# Designing a nanobody against a hemerythrin-like protein

The target is a hemerythrin-like domain-containing protein from Bacillota.

Target sequence: MRAEFDESLVTGNEMIDSQHKELIDKINKLLDSCETSKDKVVSVKTLDYLADYTEFHFGEEEKLQEEITYPGVEKHKEEHEKLRQVVRDLYNMLEEEEGPSAAFVEAVNKNVVEWLYNHIKTFDRSVAEYKFMHENGERL

Starting nanobody, numbered sequentially rather than by an antibody scheme: QLQLVESGGGLVQAGGSMRLSCAASGTITPGLMGWHRQAPGKQRELVAKIGALRTDYDDSVKGRFTISRDNTKNTVYLQMNSLKVEDTAVYYCAARELGRDDFAYWGQGTQVTVSS

Co-folded model of the target and the binder:
């Protein structure tokens, strides 16, 4: 039910790894709030914290990719946009259902948590590997 | 630390327009930002707030005020149109640190006076 930051999610970039830990914490806090309150206002507030941090994190990743001229930058931005749409859909669910439902919790687990794990393991790790190779391969 | 600096206040005639700006600076990245106001003898009230994917307005200003944000400058704007005398107040910029529950950072305030 809850996301965990484990060794399989480590990218090797300290800033990115720290931000992923914080994202996981915010997702878990959202899930916890759904267990303790059915109030729409509480859930919207908690989702605001996740959405705000997600936007910050995406900005930091995209800035890093531009700085190193990462060739997959456009594909990575497309993946980020998919999550933005998921979050918009979550806000709509809260409004339509007047608070967090079982369907809302399922959507967070399936469309946010699983997305994040796959995104880190495939896209974010590739960016970190490119940065390392680019910096070390070009200096000989 | 996070510092908020408001600008753009002043005197305007009823029916007029004014734009407030709030620049955020420091080592802490702000999350949710917003504008509050306090009229003489009244409590401070939320006017508008802006998050990553959502804005929210007090009912008294909907359709007249627009909040916007330039993330490259960490600056939030409040465009105020069709101003009324009852909009006269000190306007405060406020921000939350990412992941916090409350507005922890406040600007010094800027006076907006709407004359008839």
């Amino acid at each position: 039910m809850r996301a965990e930051f484990d060794e399989s999610l480590v990218t090797g970039n300290e800033m990115i790894d720290s931000q992923h830990k914080e994202l996981i914490d915010k997702i878990n806090k959202l899930l916890d709030s759904c267990e303790t309150s059915k109030d729409k206002v509480v859930s919207v507030k908690t989702l605001d914290y996740l959405a705000d941090y997600t936007e910050f994190h995406f900005g930091e990743e995209e800035k890093l990719q531009e700085e190193i001229t990462y060739p997959g930058v456009e594909k990575h931005k497309e993946e980020h946009e998919k999550l933005r749409q998921v979050v918009r859909d979550l806000y709509n669910m809260l409004e339509e259902e007047e608070g967090p439902s079982a369907a809302f919790v399922e959507a967070v687990n399936k469309n946010v948590v699983e997305w994040l794990y796959n995104h880190i393991k495939t896209f974010d790790r590739s960016v970190a590997e490119y940065k390392f190779m680019h910096e070390n391969g070009e200096r000989l | 630390q996070l510092q908020l600096v408001e600008s753009g206040g002043g005197l305007v005639q009823a029916g007029g327009s004014m734009r407030l700006s709030c620049a955020a600076s420091g080592t802490i990245t702000p999350g949710l930002m917003g504008w509050h106001r306090q009229a003489p003898g009244k409590q401070r009230e939320l006017v508008a707030k802006i998050g990553a994917l959502r804005t929210d307005y007090d009912d008294s200003v909907k359709g007249r005020f627009t909040i916007s944000r330039d993330n490259t400058k960490n600056t939030v704007y409040l465009q105020m149109n069709s101003l009324k005398v009852e909009d006269t107040a000190v306007y405060y910029c406020a921000a939350r640190e990412l992941g916090r529950d409350d507005f922890a950072y406040w600007g010094q305030g800027t006076q907006v006076t709407v004359s008839s």

All structures and changes in binding described here are computed predictions, not laboratory measurements.

## Step 1: G51R

The binder's G51, in CDR2, only grazes target D52. As a variant of the starting design, G51R is predicted to be a much stronger binder, and it becomes the working design. The arginine rests against target D48 and forms salt bridges with both D48 and D52. A long, positive side chain probably suits these acids, which lie one helical turn apart.

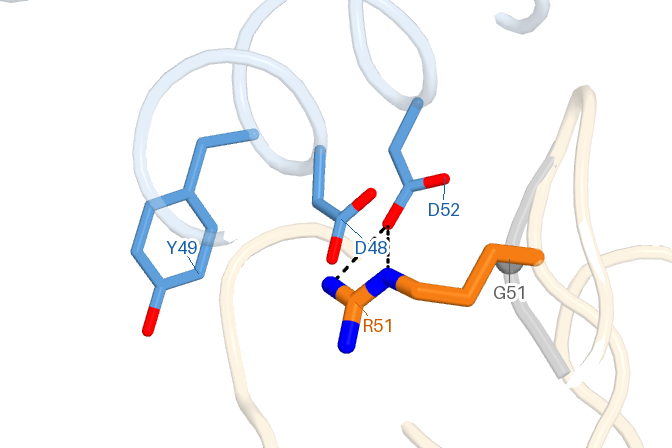
G51R near target D48, Y49 and D52, with the old side chain gray, the new one orange and target residues blue. The close-ups each come from a single predicted structure, whose polar contacts are dashed; the text goes by what most predictions agree on, which may be fewer bonds.

## Step 2: R54N and R96P

Binder R54 (CDR2) pairs with target D48 and lies against Y91, while binder R96 (CDR3) pairs with target D52. By the model's reckoning, this variant binds more weakly than the working design, so it is dropped. The nanobody shifts, and neither new residue holds a steady contact. Losing either salt bridge could be responsible.

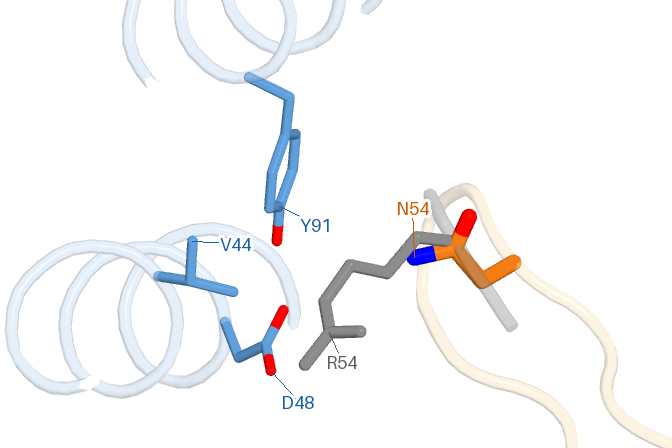
R54N near target V44, D48 and Y91.

## Step 3: R51F and D101G

Binder R51 bridges target D48 and D52, and binder D101 (CDR3) touches and hydrogen-bonds to target Y49. Relative to the working design, these replacements make the predicted interaction much weaker. The nanobody cannot be placed reliably. Removing the positive charge beside the acids is a plausible cause, though it is not isolated here.

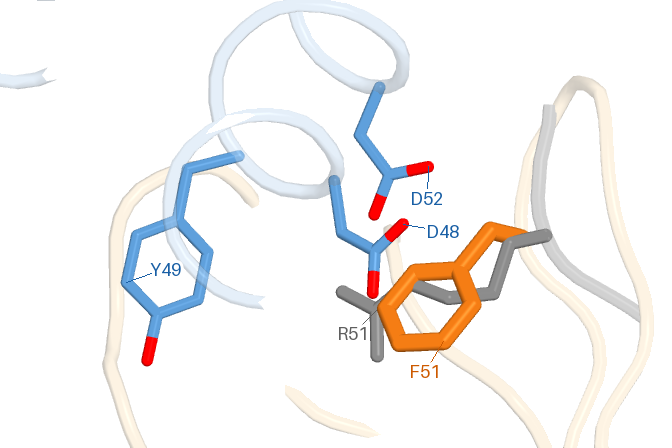
R51F near target D48, Y49 and D52.

## Step 4: R54F

Binder R54, which contacts target D48 and Y91, is now replaced alone. As a variant of the working design, R54F is expected to be a much weaker binder. No dependable arrangement emerges. A phenyl ring could suit the tyrosine but cannot form a salt bridge, which suggests that the charge matters.

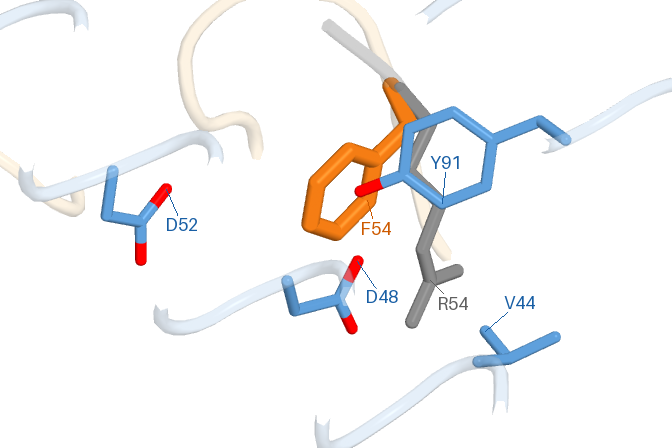
R54F laid onto the earlier design's pose, with target V44, D48, D52 and Y91.

## Step 5: T29I and D101S

Binder T29 (CDR1) has no lasting contact, whereas binder D101 hydrogen-bonds to target Y49. The model rates this variant a far weaker binder than the working design. Its position on the target is uncertain, so contacts cannot explain the loss or assign it to either replacement.

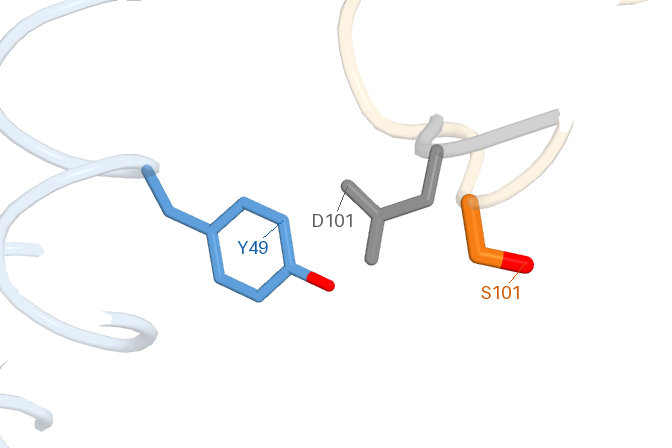
D101S beside target Y49.

## Step 6: R96G and D101G

Two CDR3 side chains are removed: R96, salt-bridged to target D52, and D101, bonded to target Y49. Relative to the working design, the pair makes the predicted interaction stronger, and both glycines are carried forward.

Binder G96 makes no steady contact, and G101 only brushes target Y49. However, binder T29 now meets target F56, and binder R51 and A52 settle against target D52. Trimming CDR3 may let the other loops sit closer.

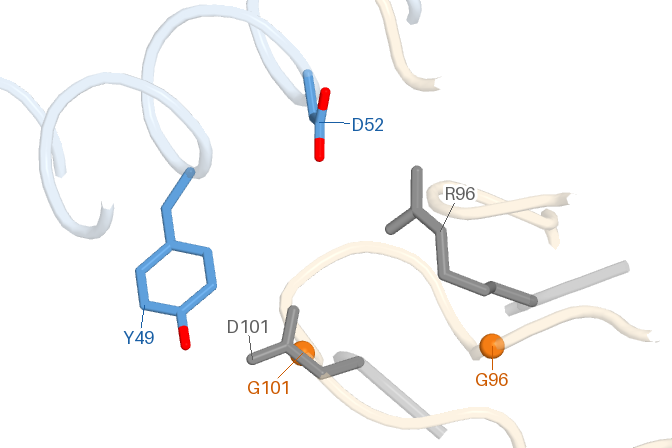
D101G and R96G with target Y49 and D52.

## Step 7: R54F and R100M

Binder R54 still engages target D48 and Y91, while binder R100 (CDR3) hardly reaches target Y49. As a variant of the working design, this is a much weaker predicted binder. F54 stays against target Y91, but the salt bridge disappears. The nanobody shifts, and its A52 loses hold of target D52 and E55. Step 4 suggests that R54F could account for the decline.

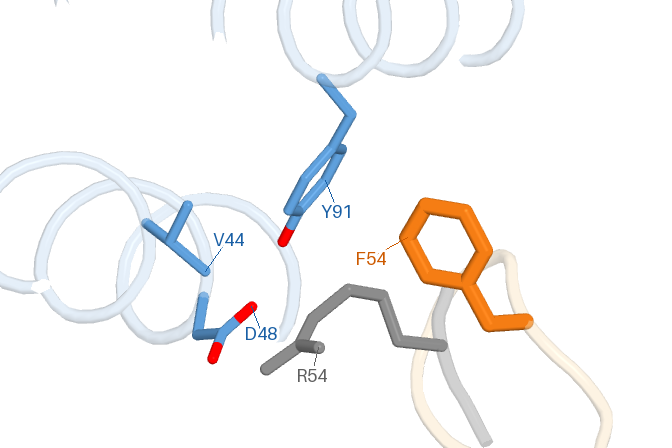
R54F near target V44, D48 and Y91.

## Step 8: T29V and R54I

Binder T29 leans on target F56, and binder R54 spans target D48 and Y91. By the model's reckoning, the variant binds far more weakly than the working design. There is no trustworthy structure to inspect. Another uncharged residue at 54 fits the earlier losses, although the valine may contribute.

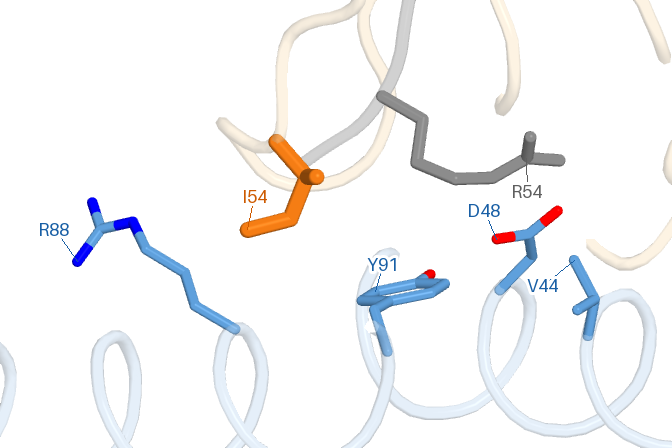
R54I near target V44, D48, R88 and Y91.

## Step 9: L98N

Binder L98, in CDR3, nestles against target D52, Y53 and F56. Relative to the working design, L98N makes the computed interaction weaker. Asparagine reaches only target F56, and binder T29, R51 and A52 also give up contacts. A polar amide probably covers this aromatic patch less well, at least with the surrounding residues as they stand.

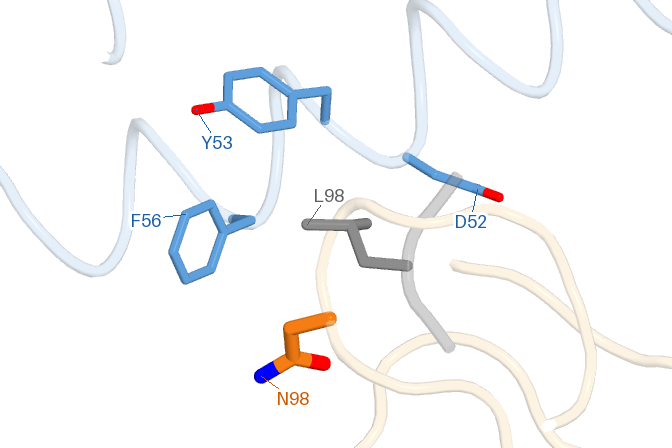
L98N with target D52, Y53 and F56.

## Step 10: R51F and L98F

Phenylalanines replace binder R51, on the target's aspartate pair, and binder L98, on target D52, Y53 and F56. As a variant of the working design, this is expected to bind much more weakly. The model finds no convincing placement. The lost salt bridges are a likely cause, leaving the effect of L98F unknown.

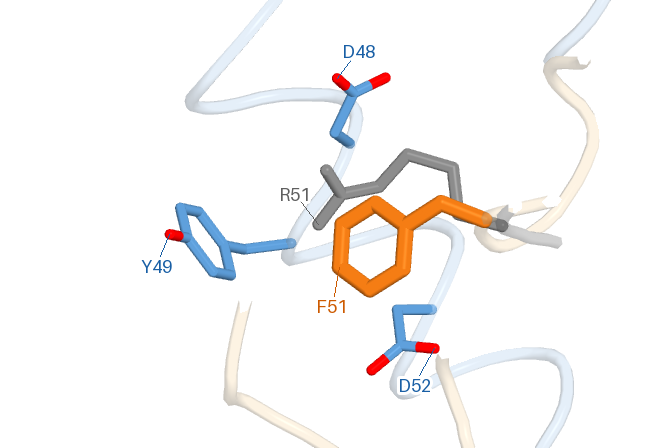
R51F beside target D48, Y49 and D52.

## Step 11: R51F and L98N

Binder R51 again gives way to phenylalanine at the acids, while L98, at the aromatic patch, becomes asparagine. The model judges this variant a much weaker binder than the working design. Its binding geometry is unresolved. The drop exceeds that of L98N alone, which implicates R51F.

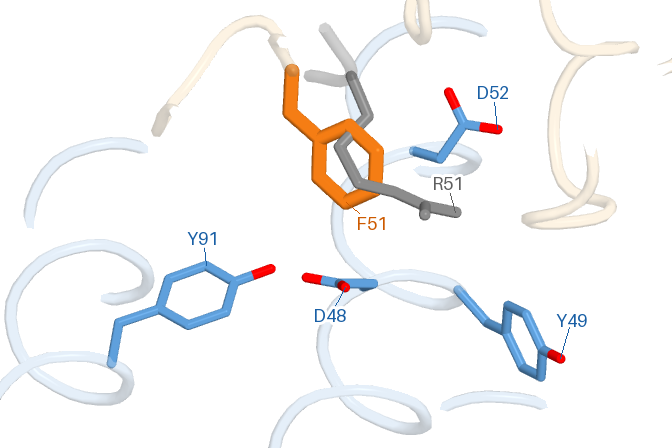
R51F near target D48, Y49, D52 and Y91.

## Step 12: R51K and R54I

Both binder arginines pair with target D48, and R51 also pairs with target D52. Relative to the working design, these replacements make the predicted interaction far weaker. No reliable complex results. Lysine retains the positive charge, but with R54 also gone, we cannot tell whether it could stand in for R51.

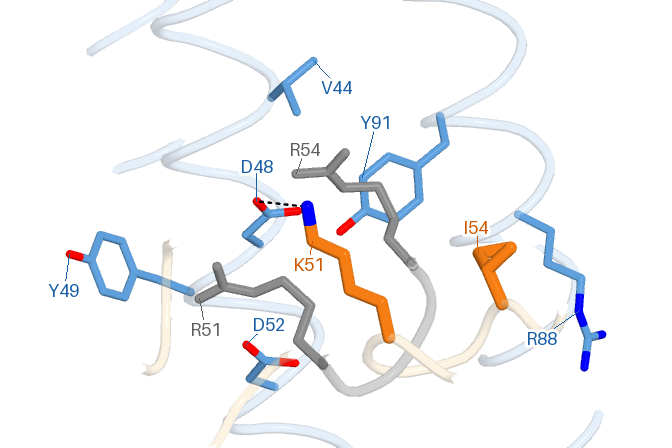
R51K and R54I with target V44, D48, Y49, D52, R88 and Y91.

## Step 13: T29S and L98N

Binder T29 and L98 share target F56, and the leucine also touches target D52 and Y53. This variant is predicted to be about as effective a binder as the working design, which stays unchanged.

The nanobody shifts: its S29 has no steady contact, its N98 touches only target F56, and its D56 approaches the like-charged target D48. These contacts do not explain why the pair is tolerated when L98N alone is not.

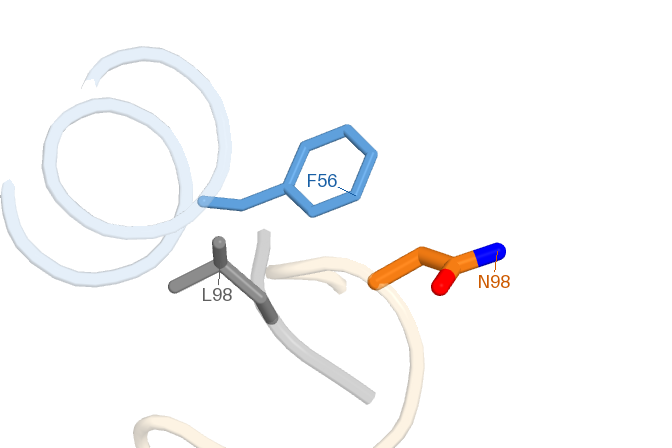
L98N beside target F56, with the old binder laid onto the new pose.

## Step 14: L53F and G101D

Binder L53 (CDR2) rests on target V87 and Y91, while binder G101 skims target Y49. By the model's reckoning, the variant is a stronger binder than the working design, and both replacements are kept.

The ring spreads across target A51, E55, R84, V87, R88 and Y91. The restored aspartate lies against target Y49 and forms a salt bridge with K45, and binder R54 now touches target V44. Broader packing, the new charge pair or both may explain the gain.

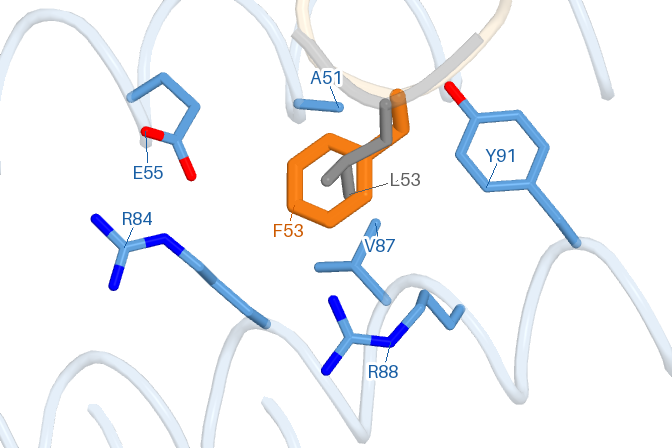
L53F among target A51, E55, R84, V87, R88 and Y91.

## Step 15: R51G and F53L

Two binder residues revert: R51, paired with the target's aspartates, and F53, seated around target V87. Relative to the working design, this makes the modelled interaction much weaker. Glycine scarcely reaches target D52, and leucine covers only target A51, V87 and Y91. Given step 1, the missing salt bridges probably account for much of the loss.

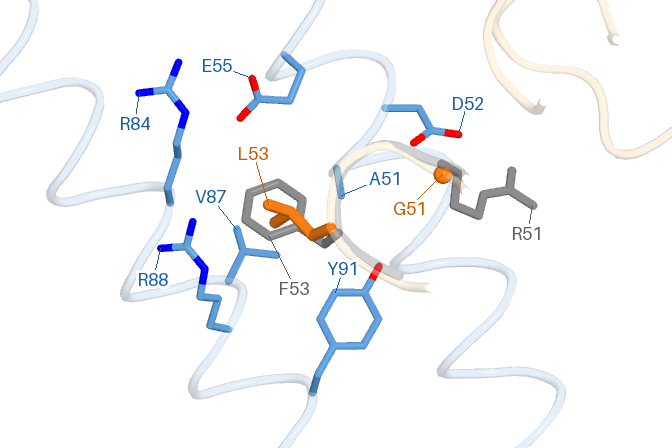
F53L and R51G with target A51, D52, E55, R84, V87, R88 and Y91.

## Step 16: T29I and R51I

Isoleucines replace binder T29, against target F56, and binder R51, against target D48 and D52. As a variant of the working design, this is predicted to bind far more weakly. Its placement is unreliable. Isoleucine cannot pair with the acids, a plausible cause, but T29I also features in the loss at step 5.

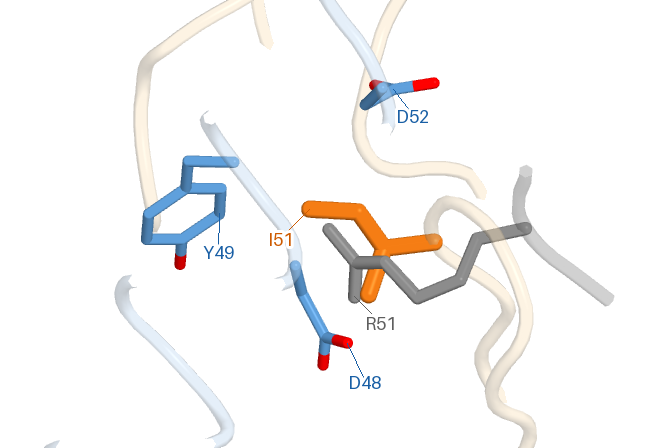
R51I near target D48, Y49 and D52.

## Step 17: A52I and D101M

Binder A52 (CDR2) fits against target D52 and E55, with a backbone hydrogen bond to that aspartate. Binder D101 engages target K45 and Y49. The model rates this variant a much weaker binder than the working design.

Isoleucine retains only target E55, methionine retains only target Y49, and binder T29 and L98 lose packing. Crowding at binder position 52, the broken salt bridge or both may be responsible.

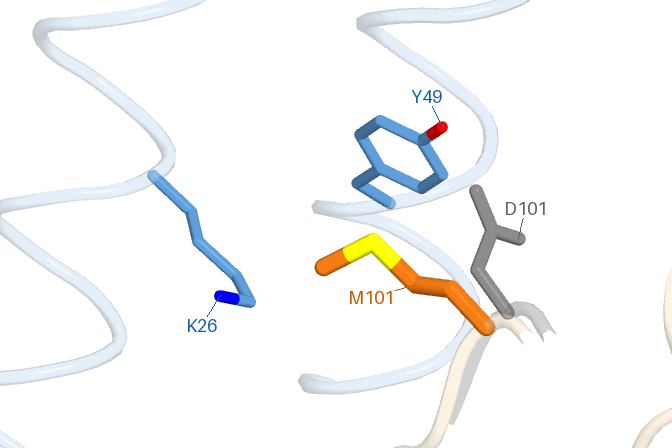
D101M with target K26 and Y49, the old binder laid onto the new pose.

## The final design

The best design comes from step 14 and carries G51R, L53F and R96G. Its interface is modelled with confidence, and it is predicted to bind much more strongly than the starting nanobody.

Final sequence: QLQLVESGGGLVQAGGSMRLSCAASGTITPGLMGWHRQAPGKQRELVAKIRAFRTDYDDSVKGRFTISRDNTKNTVYLQMNSLKVEDTAVYYCAAGELGRDDFAYWGQGTQVTVSS

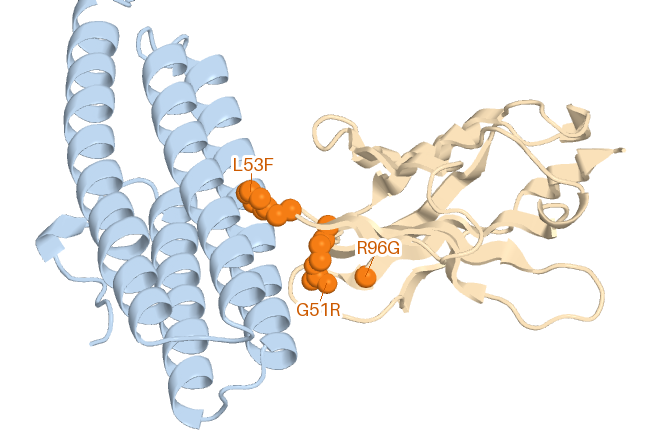
The final complex, with the target pale blue, the binder pale orange and side chains that differ from the start as orange spheres.

## What this target wants

The predictions most clearly favor arginines at binder positions 51 and 54, the first facing target D48 and D52, the second target D48 and Y91. Single replacements support both.

Between them, the favored design has a small A52, whose backbone bonds to target D52, and an aromatic F53 covering the surface around target V87. Its acidic D101 meets target K45 and Y49, and position 96 needs no side chain. These preferences are less certain because they come from paired replacements. Hydrophobic binder L98 covers target Y53 and F56, with binder T29 alongside, although asparagine at 98 is tolerated together with serine at 29.

Above all, the predictions argue against uncharged residues at binder positions 51 and 54. They also disfavor L98N alone, and added bulk at 52 combined with loss of the acid at 101.